# Side-chain replacements in a minibinder against a GntR C-terminal domain

A helical surface that mixes hydrophobic and charged side chains poses a double problem: a binder must cover the nonpolar groups while leaving the charges paired or solvated. Here that surface belonged to a GntR C-terminal domain-containing protein from unclassified Candidatus Rokubacteria.

Target sequence: MLTNATYNLMETASVLSKGLYRYEIFKKDSQSCQRCQQIWDQMRQADEEQLALLVSHLREHLDQEQVAKRMAAA

Starting 84-residue minibinder: SELEDILSELLEVMADDSAKLATELMKKVEKISEENDSVETIADKTRALADKYYALLSPQDAFTLEEMVDLFLADYVKNNFENA

In silico complex, binder last:
């Protein structure tokens, strides 16, 4: 069972990931609105940076959970 | 790759039976991404397929698999913007 800390990282990474692939759809939905295009591009850039941070730290948590399992078996 | 690493680590926190189903789904998702050129179409087909797999899994393993699918789709979009 995942810890709450790991679960929260996973949920947040999922929300950001959903935003990232939805922004392309949102841009298609507003092709005539250049300000909308700029908004979705800004959101994508910000979310990509945050997602990279979250994924990197999520990997550390997943490794720590596996180490804890191995130490418990020792 | 970084995507493959995180997907592999997510598989490891699943039950063995769930990991087999998740691997099967992810192969099909990759094929959907290769056969289609629209993010909307890829996301729609992927979700319709993934729902069948989630129904076979515990809530926790289904949540983990949804994370894998979301990460894959985000990586797909990133590659289409960063394509050299």
């Amino acid at each position: 069972m995942l810890t709450n800390a790991t679960y929260n990282l996973m949920e947040t990474a999922s929300v950001l990931s959903k935003g990232l692939y939805r922004y392309e759809i949102f841009k298609k939905d507003s092709q005539s609105c250049q300000r909308c295009q700029q908004i979705w591009d800004q959101m994508r850039q910000a979310d990509e940076e945050q997602l990279a941070l979250l994924v990197s730290h999520l990997r550390e948590h997943l490794d720590q959970e596996q180490v804890a399992k191995r130490m418990a078996a020792a | 790759s970084e995507l493959e690493d995180i997907l592999s680590e997510l598989l490891e926190v699943m039950a063995d039976d769930s990991a087999k189903l998740a691997t099967e789904l992810m192969k099909k998702v990759e094929k959907i991404s290769e056969e289609n050129d629209s993010v909307e179409t890829i996301a729609d087909k992927t979700r319709a397929l993934a729902d069948k797999y989630y129904a076979l899994l515990s809530p926790q393993d289904a949540f983990t698999l949804e994370e894998m699918v979301d990460l894959f789709l985000a990586d797909y979009v990133k590659n289409n913007f960063e394509n050299a």

All structures and outcomes were computed, and none was measured. Each trial modified the best design so far, termed the reference, and was compared with it. Replacements were carried forward only where stated.

## Helix 4 and the polar contacts

Trial 1 introduced E67Q+A74G in binder helix 4. E67 had touched target M10 and hydrogen-bonded to the S14 backbone, while A74 lay against target S17 and L20. Predicted affinity decreased. No reliable complex emerged; glycine may have weakened the helix, but the two effects were not separated.

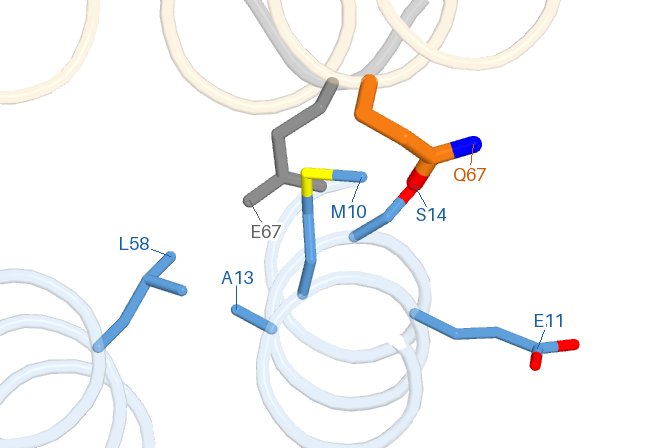
E67Q, with the old side chain gray, the new one orange, and target M10, E11, A13, S14 and L58 blue. Here and below, any dashes link polar atoms that lie close in one sampled model; only those that persist from model to model count as bonds in the text.

In trial 2, K78R replaced a helix 4 lysine that only grazed target E48. The change was predicted to be damaging. The binder's placement became uncertain, which so marginal a contact did not explain.

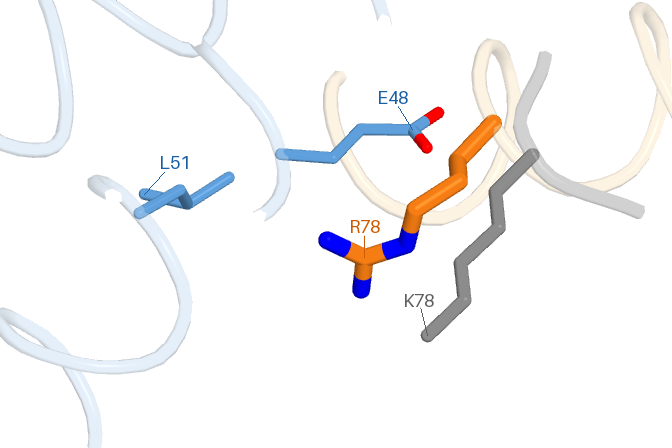
K78R beside target E48 and L51.

Trial 3 combined S38Q+F63R+D70N. Loop residue S38 had skimmed target K28, and F63 had covered target Y7, M10 and E11. D70 had formed hydrogen bonds to target S14 and Y21 and a salt bridge with K18. Predicted affinity fell, and no dependable arrangement was found. Neutralizing D70 plausibly contributed, since asparagine cannot form that bridge.

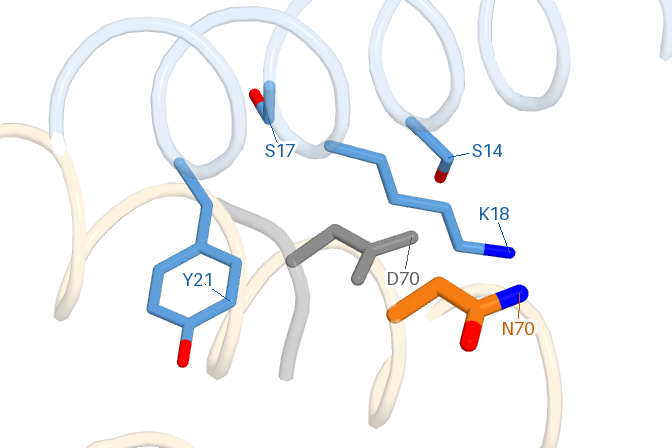
D70N with target S14, S17, K18 and Y21.

## Helices 1 and 3 and the charged flanks

Trial 4 made E9A+E12G+R47E. In helix 1, E9 had paired with target R59 but sat near the acidic D63, and E12 had hydrogen-bonded to target Q66. In helix 3, R47 had hydrogen-bonded to target Y21, close to the basic K18 and R22. The set was predicted to be advantageous and became the reference. A9 touched target L62, the G12 backbone bonded to target K69, and E47 kept the Y21 bond, although binder D70 lost its own. Relief of like-charge repulsion was a likely reason, though no replacement was tested alone.

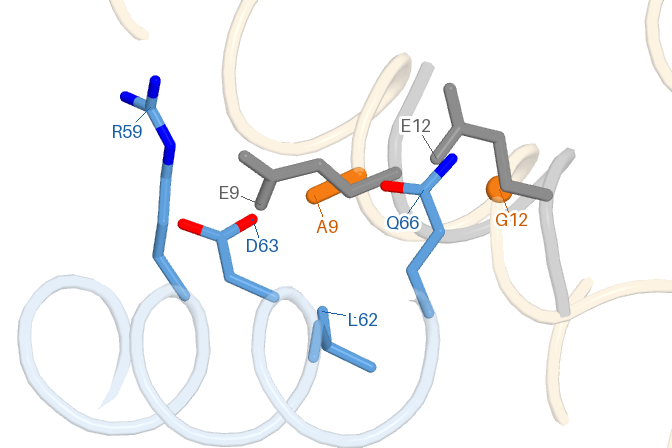
E9A+E12G near target R59, L62, D63 and Q66.

Trial 5, L10T+E66W, altered a helix 1 leucine resting on target M10 and L62 and a helix 4 glutamate paired with target K18. Predicted affinity decreased sharply. The complex could not be modelled with confidence, perhaps because nonpolar surface and a salt bridge were removed together.

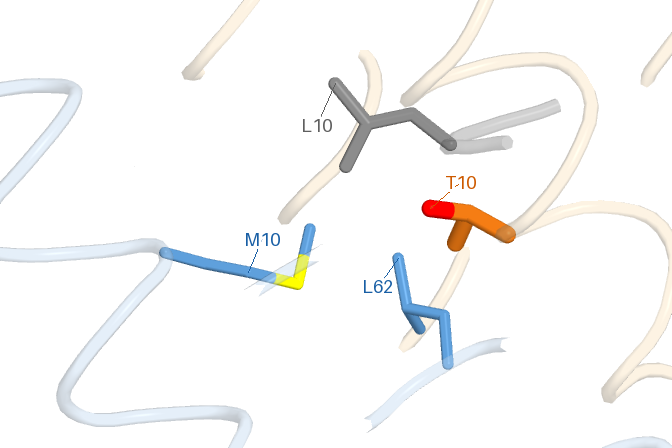
L10T with target M10 and L62.

## Helix 4 and its neighbours

In trial 6, T64W+E66Q+V77M changed the binder's contacts with target M10, with K18, and with Y21 and E24, respectively. The combination was predicted to be highly damaging and gave no clear binding mode. Tryptophan may have crowded M10, and the charge facing K18 was again removed.

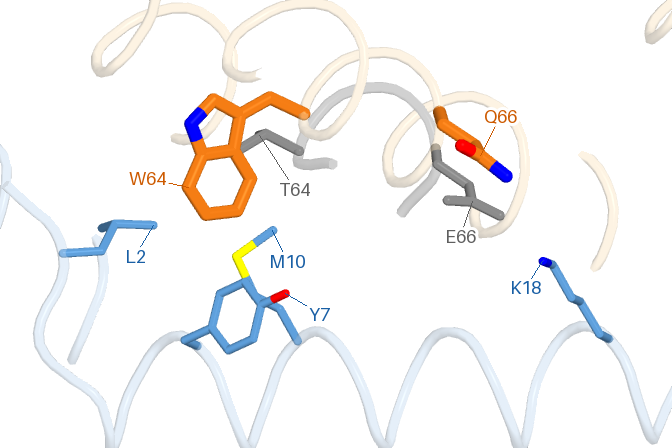
T64W+E66Q among target L2, Y7, M10 and K18.

Trial 7 tested L71T at a helix 4 leucine in contact with target L51. A decrease in predicted affinity followed. T71 merely brushed target S17, and binder E67 lost contact with target M10. Threonine was probably too short and polar to substitute for leucine.

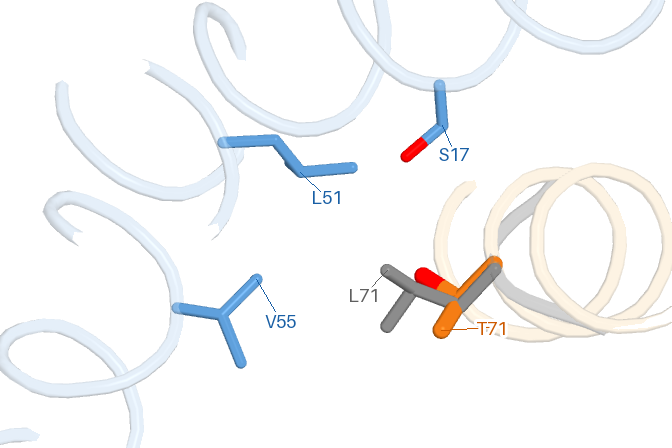
L71T with target S17, L51 and V55.

Trial 8 introduced A9F+L73W+K78H, where the old residues had met target L62, Y21 and, faintly, E48, respectively. Predicted affinity dropped steeply. With the binder's position unresolved, crowding by the two large aromatic groups remained only a possible cause.

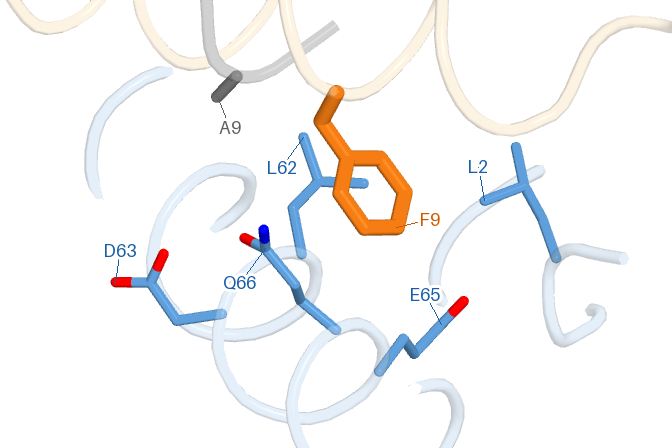
A9F among target L2, L62, D63, E65 and Q66.

In trial 9, V39Y enlarged a helix 3 residue at the fringe of target Y21 and I25. It was predicted to be damaging. Y39 settled against Y21, but binder V77 lost contact with target E24, suggesting that the added bulk disturbed neighbouring packing.

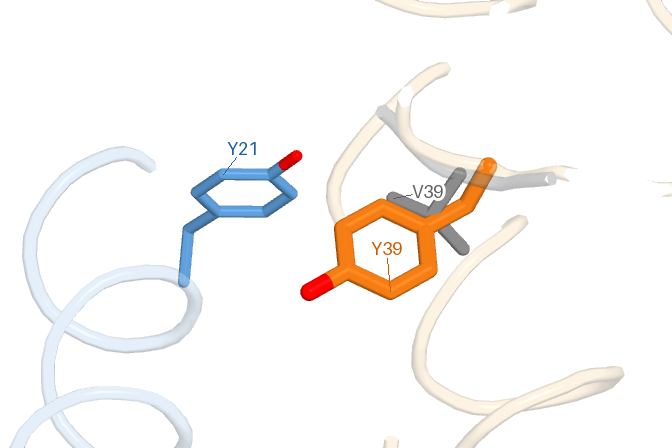
V39Y beside target Y21, with the old binder laid onto the new pose.

Trial 10 combined D16K+Q60M+L71K. D16, in helix 2, had paired with target K69; Q60 had touched target M1 and L2, bonding to the L2 backbone; and L71 had met target L51. Predicted affinity decreased greatly, with no trustworthy complex. Repulsion from K69 and a charge beside the nonpolar L51 were both plausible causes.

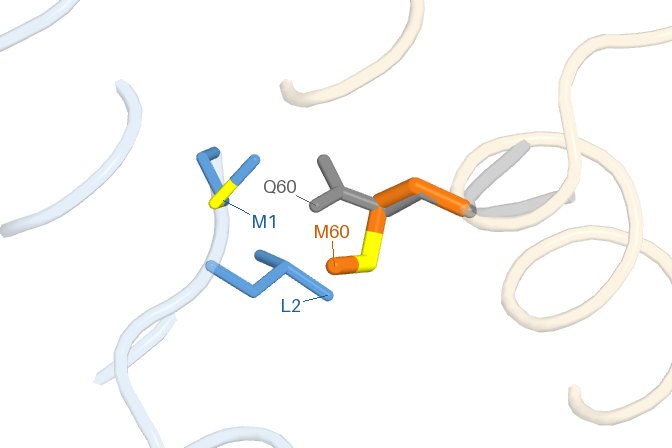
Q60M near target M1 and L2, with the variant laid onto the earlier design's pose.

## Around target R59 and M10

Trial 11, D5E, lengthened a helix 1 aspartate that lay against target R59 in a salt bridge. The replacement was predicted to be tolerated but was not retained. E5 made the same contacts, so charge apparently mattered more than length.

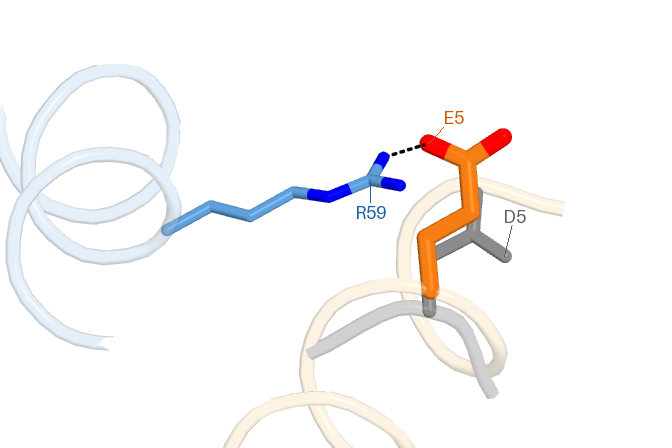
D5E beside target R59.

Trial 12 made E67I+A84Q. E67 had contacted target M10, A13 and S14, bonding to the S14 backbone, whereas the terminal A84 had no steady partner. Predicted affinity increased greatly, and the variant became the reference. I67 rested on target M10, Q84 found no lasting contact, and binder V77 lost target E24. Exchanging a charge for a hydrocarbon beside methionine probably lowered the cost of shedding water, although E67I was not tested alone.

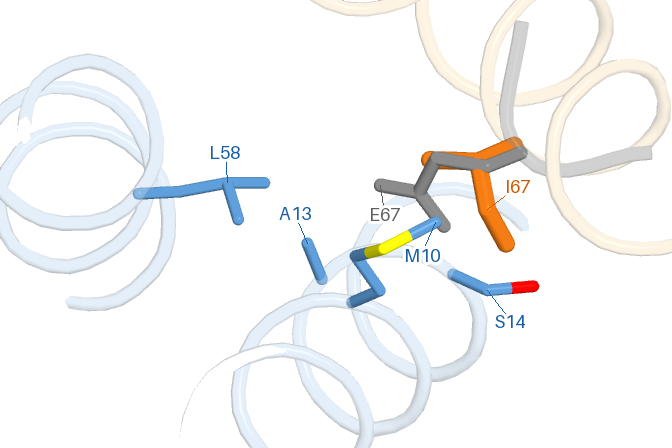
E67I with target M10, A13, S14 and L58.

In trial 13, L10Y+V13D+L73R replaced three nonpolar residues: L10 on target L62, V13 on target L2, L62 and E65, and L73 on target Y21. The set was predicted to be severely damaging and left the binding geometry undefined. Among other possibilities, aspartate may have been ill suited to a site formed by two leucines and a glutamate.

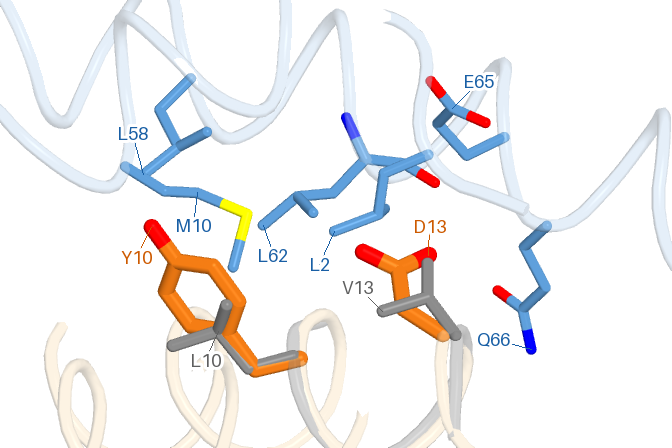
L10Y+V13D near target L2, M10, L62 and E65, with the variant laid onto the earlier design's pose.

Trial 14, F63D, removed the ring covering target Y7, M10 and E11. Predicted affinity was essentially unchanged, and the reference kept F63. D63 only grazed Y7, suggesting that the ring contributed less than its contacts implied.

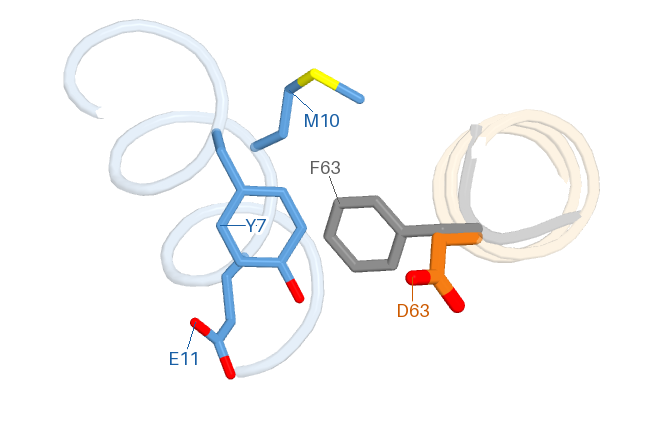
F63D with target Y7, M10 and E11.

## Around target Y21 and L2

Trial 15 placed A43I in helix 3, where alanine had touched target Y21. This was predicted to be advantageous and gave the new reference. I43 still met Y21, although binder Q60 lost its bond to the target L2 backbone. The larger side chain presumably covered the ring more fully.

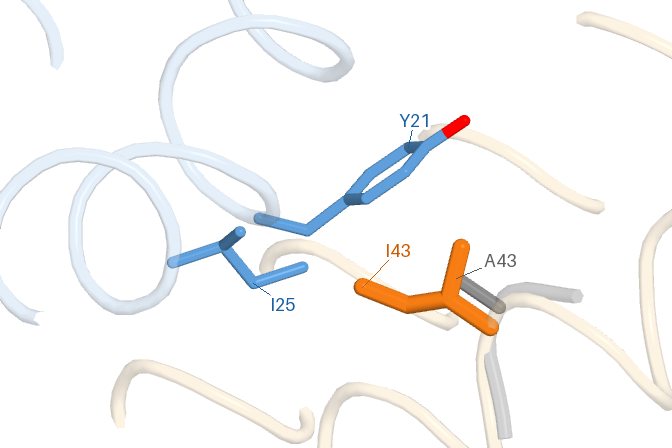
A43I beside target Y21 and I25.

Trial 16, Q60W+T64I+L71S, changed residues lying against target L2, M10 and L51, respectively. A large decrease in predicted affinity resulted. W60 reached target L2 and Y7, but I64 scarcely met target M10 and S71 only skimmed target S17. As with L71T, losing the L51 contact was a likely contributor.

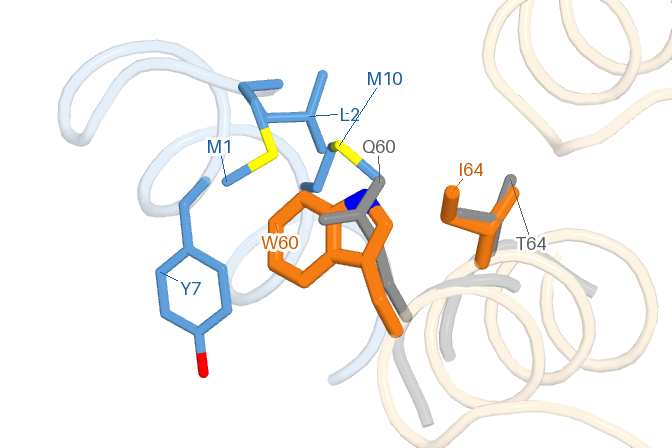
Q60W+T64I among target M1, L2, Y7 and M10.

## The start of helix 1

Trial 17 combined I6V+Q60W+Q84K. I6 had spanned target V55, L58 and R59, Q60 had touched target L2, and Q84 had brushed target R44. The set was predicted to be strongly damaging. V6 retained only V55, W60 contacted target L2, Y7 and M10, and K84 had no stable partner. Reduced packing at position 6 may have been responsible, but so may W60, shared with trial 16.

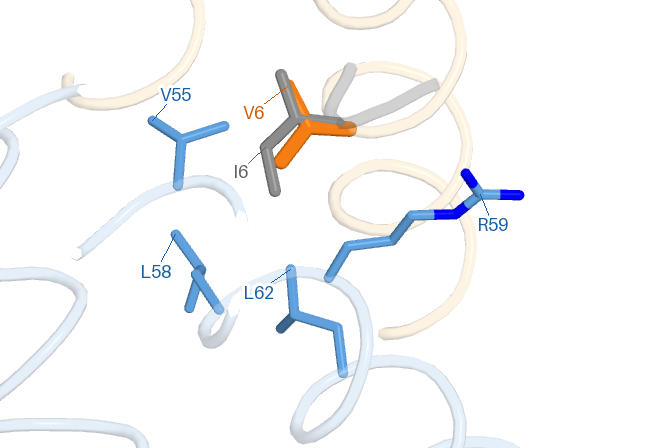
I6V with target V55, L58, R59 and L62.

Trial 18 repeated D5E in the current reference, where aspartate still paired with target R59. It was again predicted to be tolerated and was not retained. Packing and salt bridge both persisted, consistent with either acid serving here.

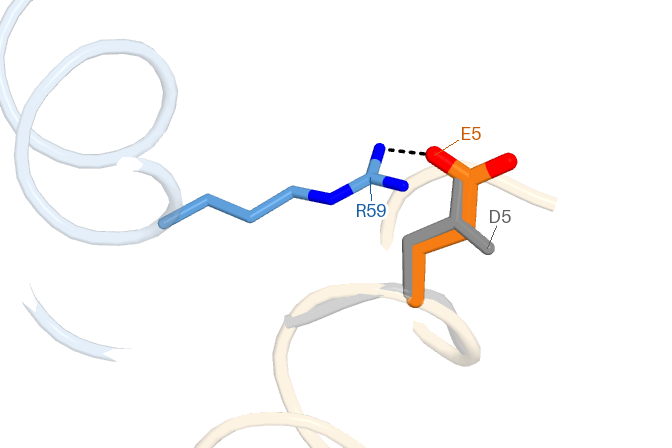
D5E with target R59.

## The assembled interface

The best design, from trial 15, carried E9A+E12G+A43I+R47E+E67I+A84Q. Its predicted affinity was far above that of the start, and its interface was modelled with confidence.

Final sequence: SELEDILSALLGVMADDSAKLATELMKKVEKISEENDSVETIIDKTEALADKYYALLSPQDAFTLEIMVDLFLADYVKNNFENQ

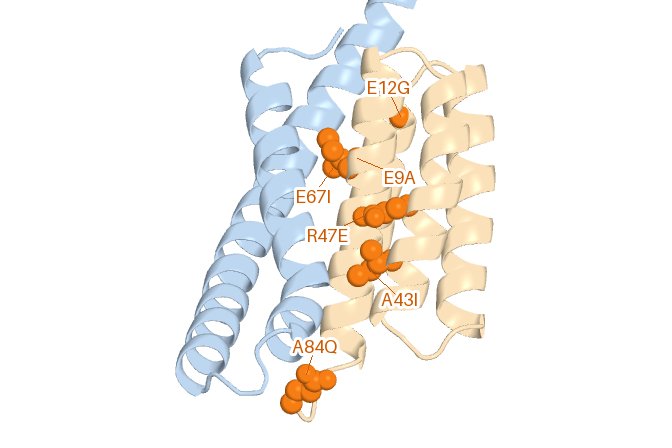
The whole final complex, with the target pale blue, the binder pale orange and side chains that differ from the start as orange spheres.

The predictions favored nonpolar side chains at the centre of the interface: binder I67 on target M10, L71 on target L51, and I43 on target Y21. Single replacements supported the choices at 43 and 71. Evidence came only from combinations for I67, for binder I6, L10 and V13 along the target surface from V55 to L62, and for binder L73 and V77 beside target Y21.

Around these, the favored design set acids against the target's bases: binder D5 (or glutamate) with R59, E47 with R22, and E66 and D70 with K18. It had small residues at binder positions 9, 12 and 74, while the ring at 63 appeared dispensable.

The predictions disfavored polar residues at binder position 71, tyrosine at 39 and arginine at 78. Less certainly, they argued against neutralizing the acids facing target K18 or adding tryptophan to helix 4, even where it gained contacts.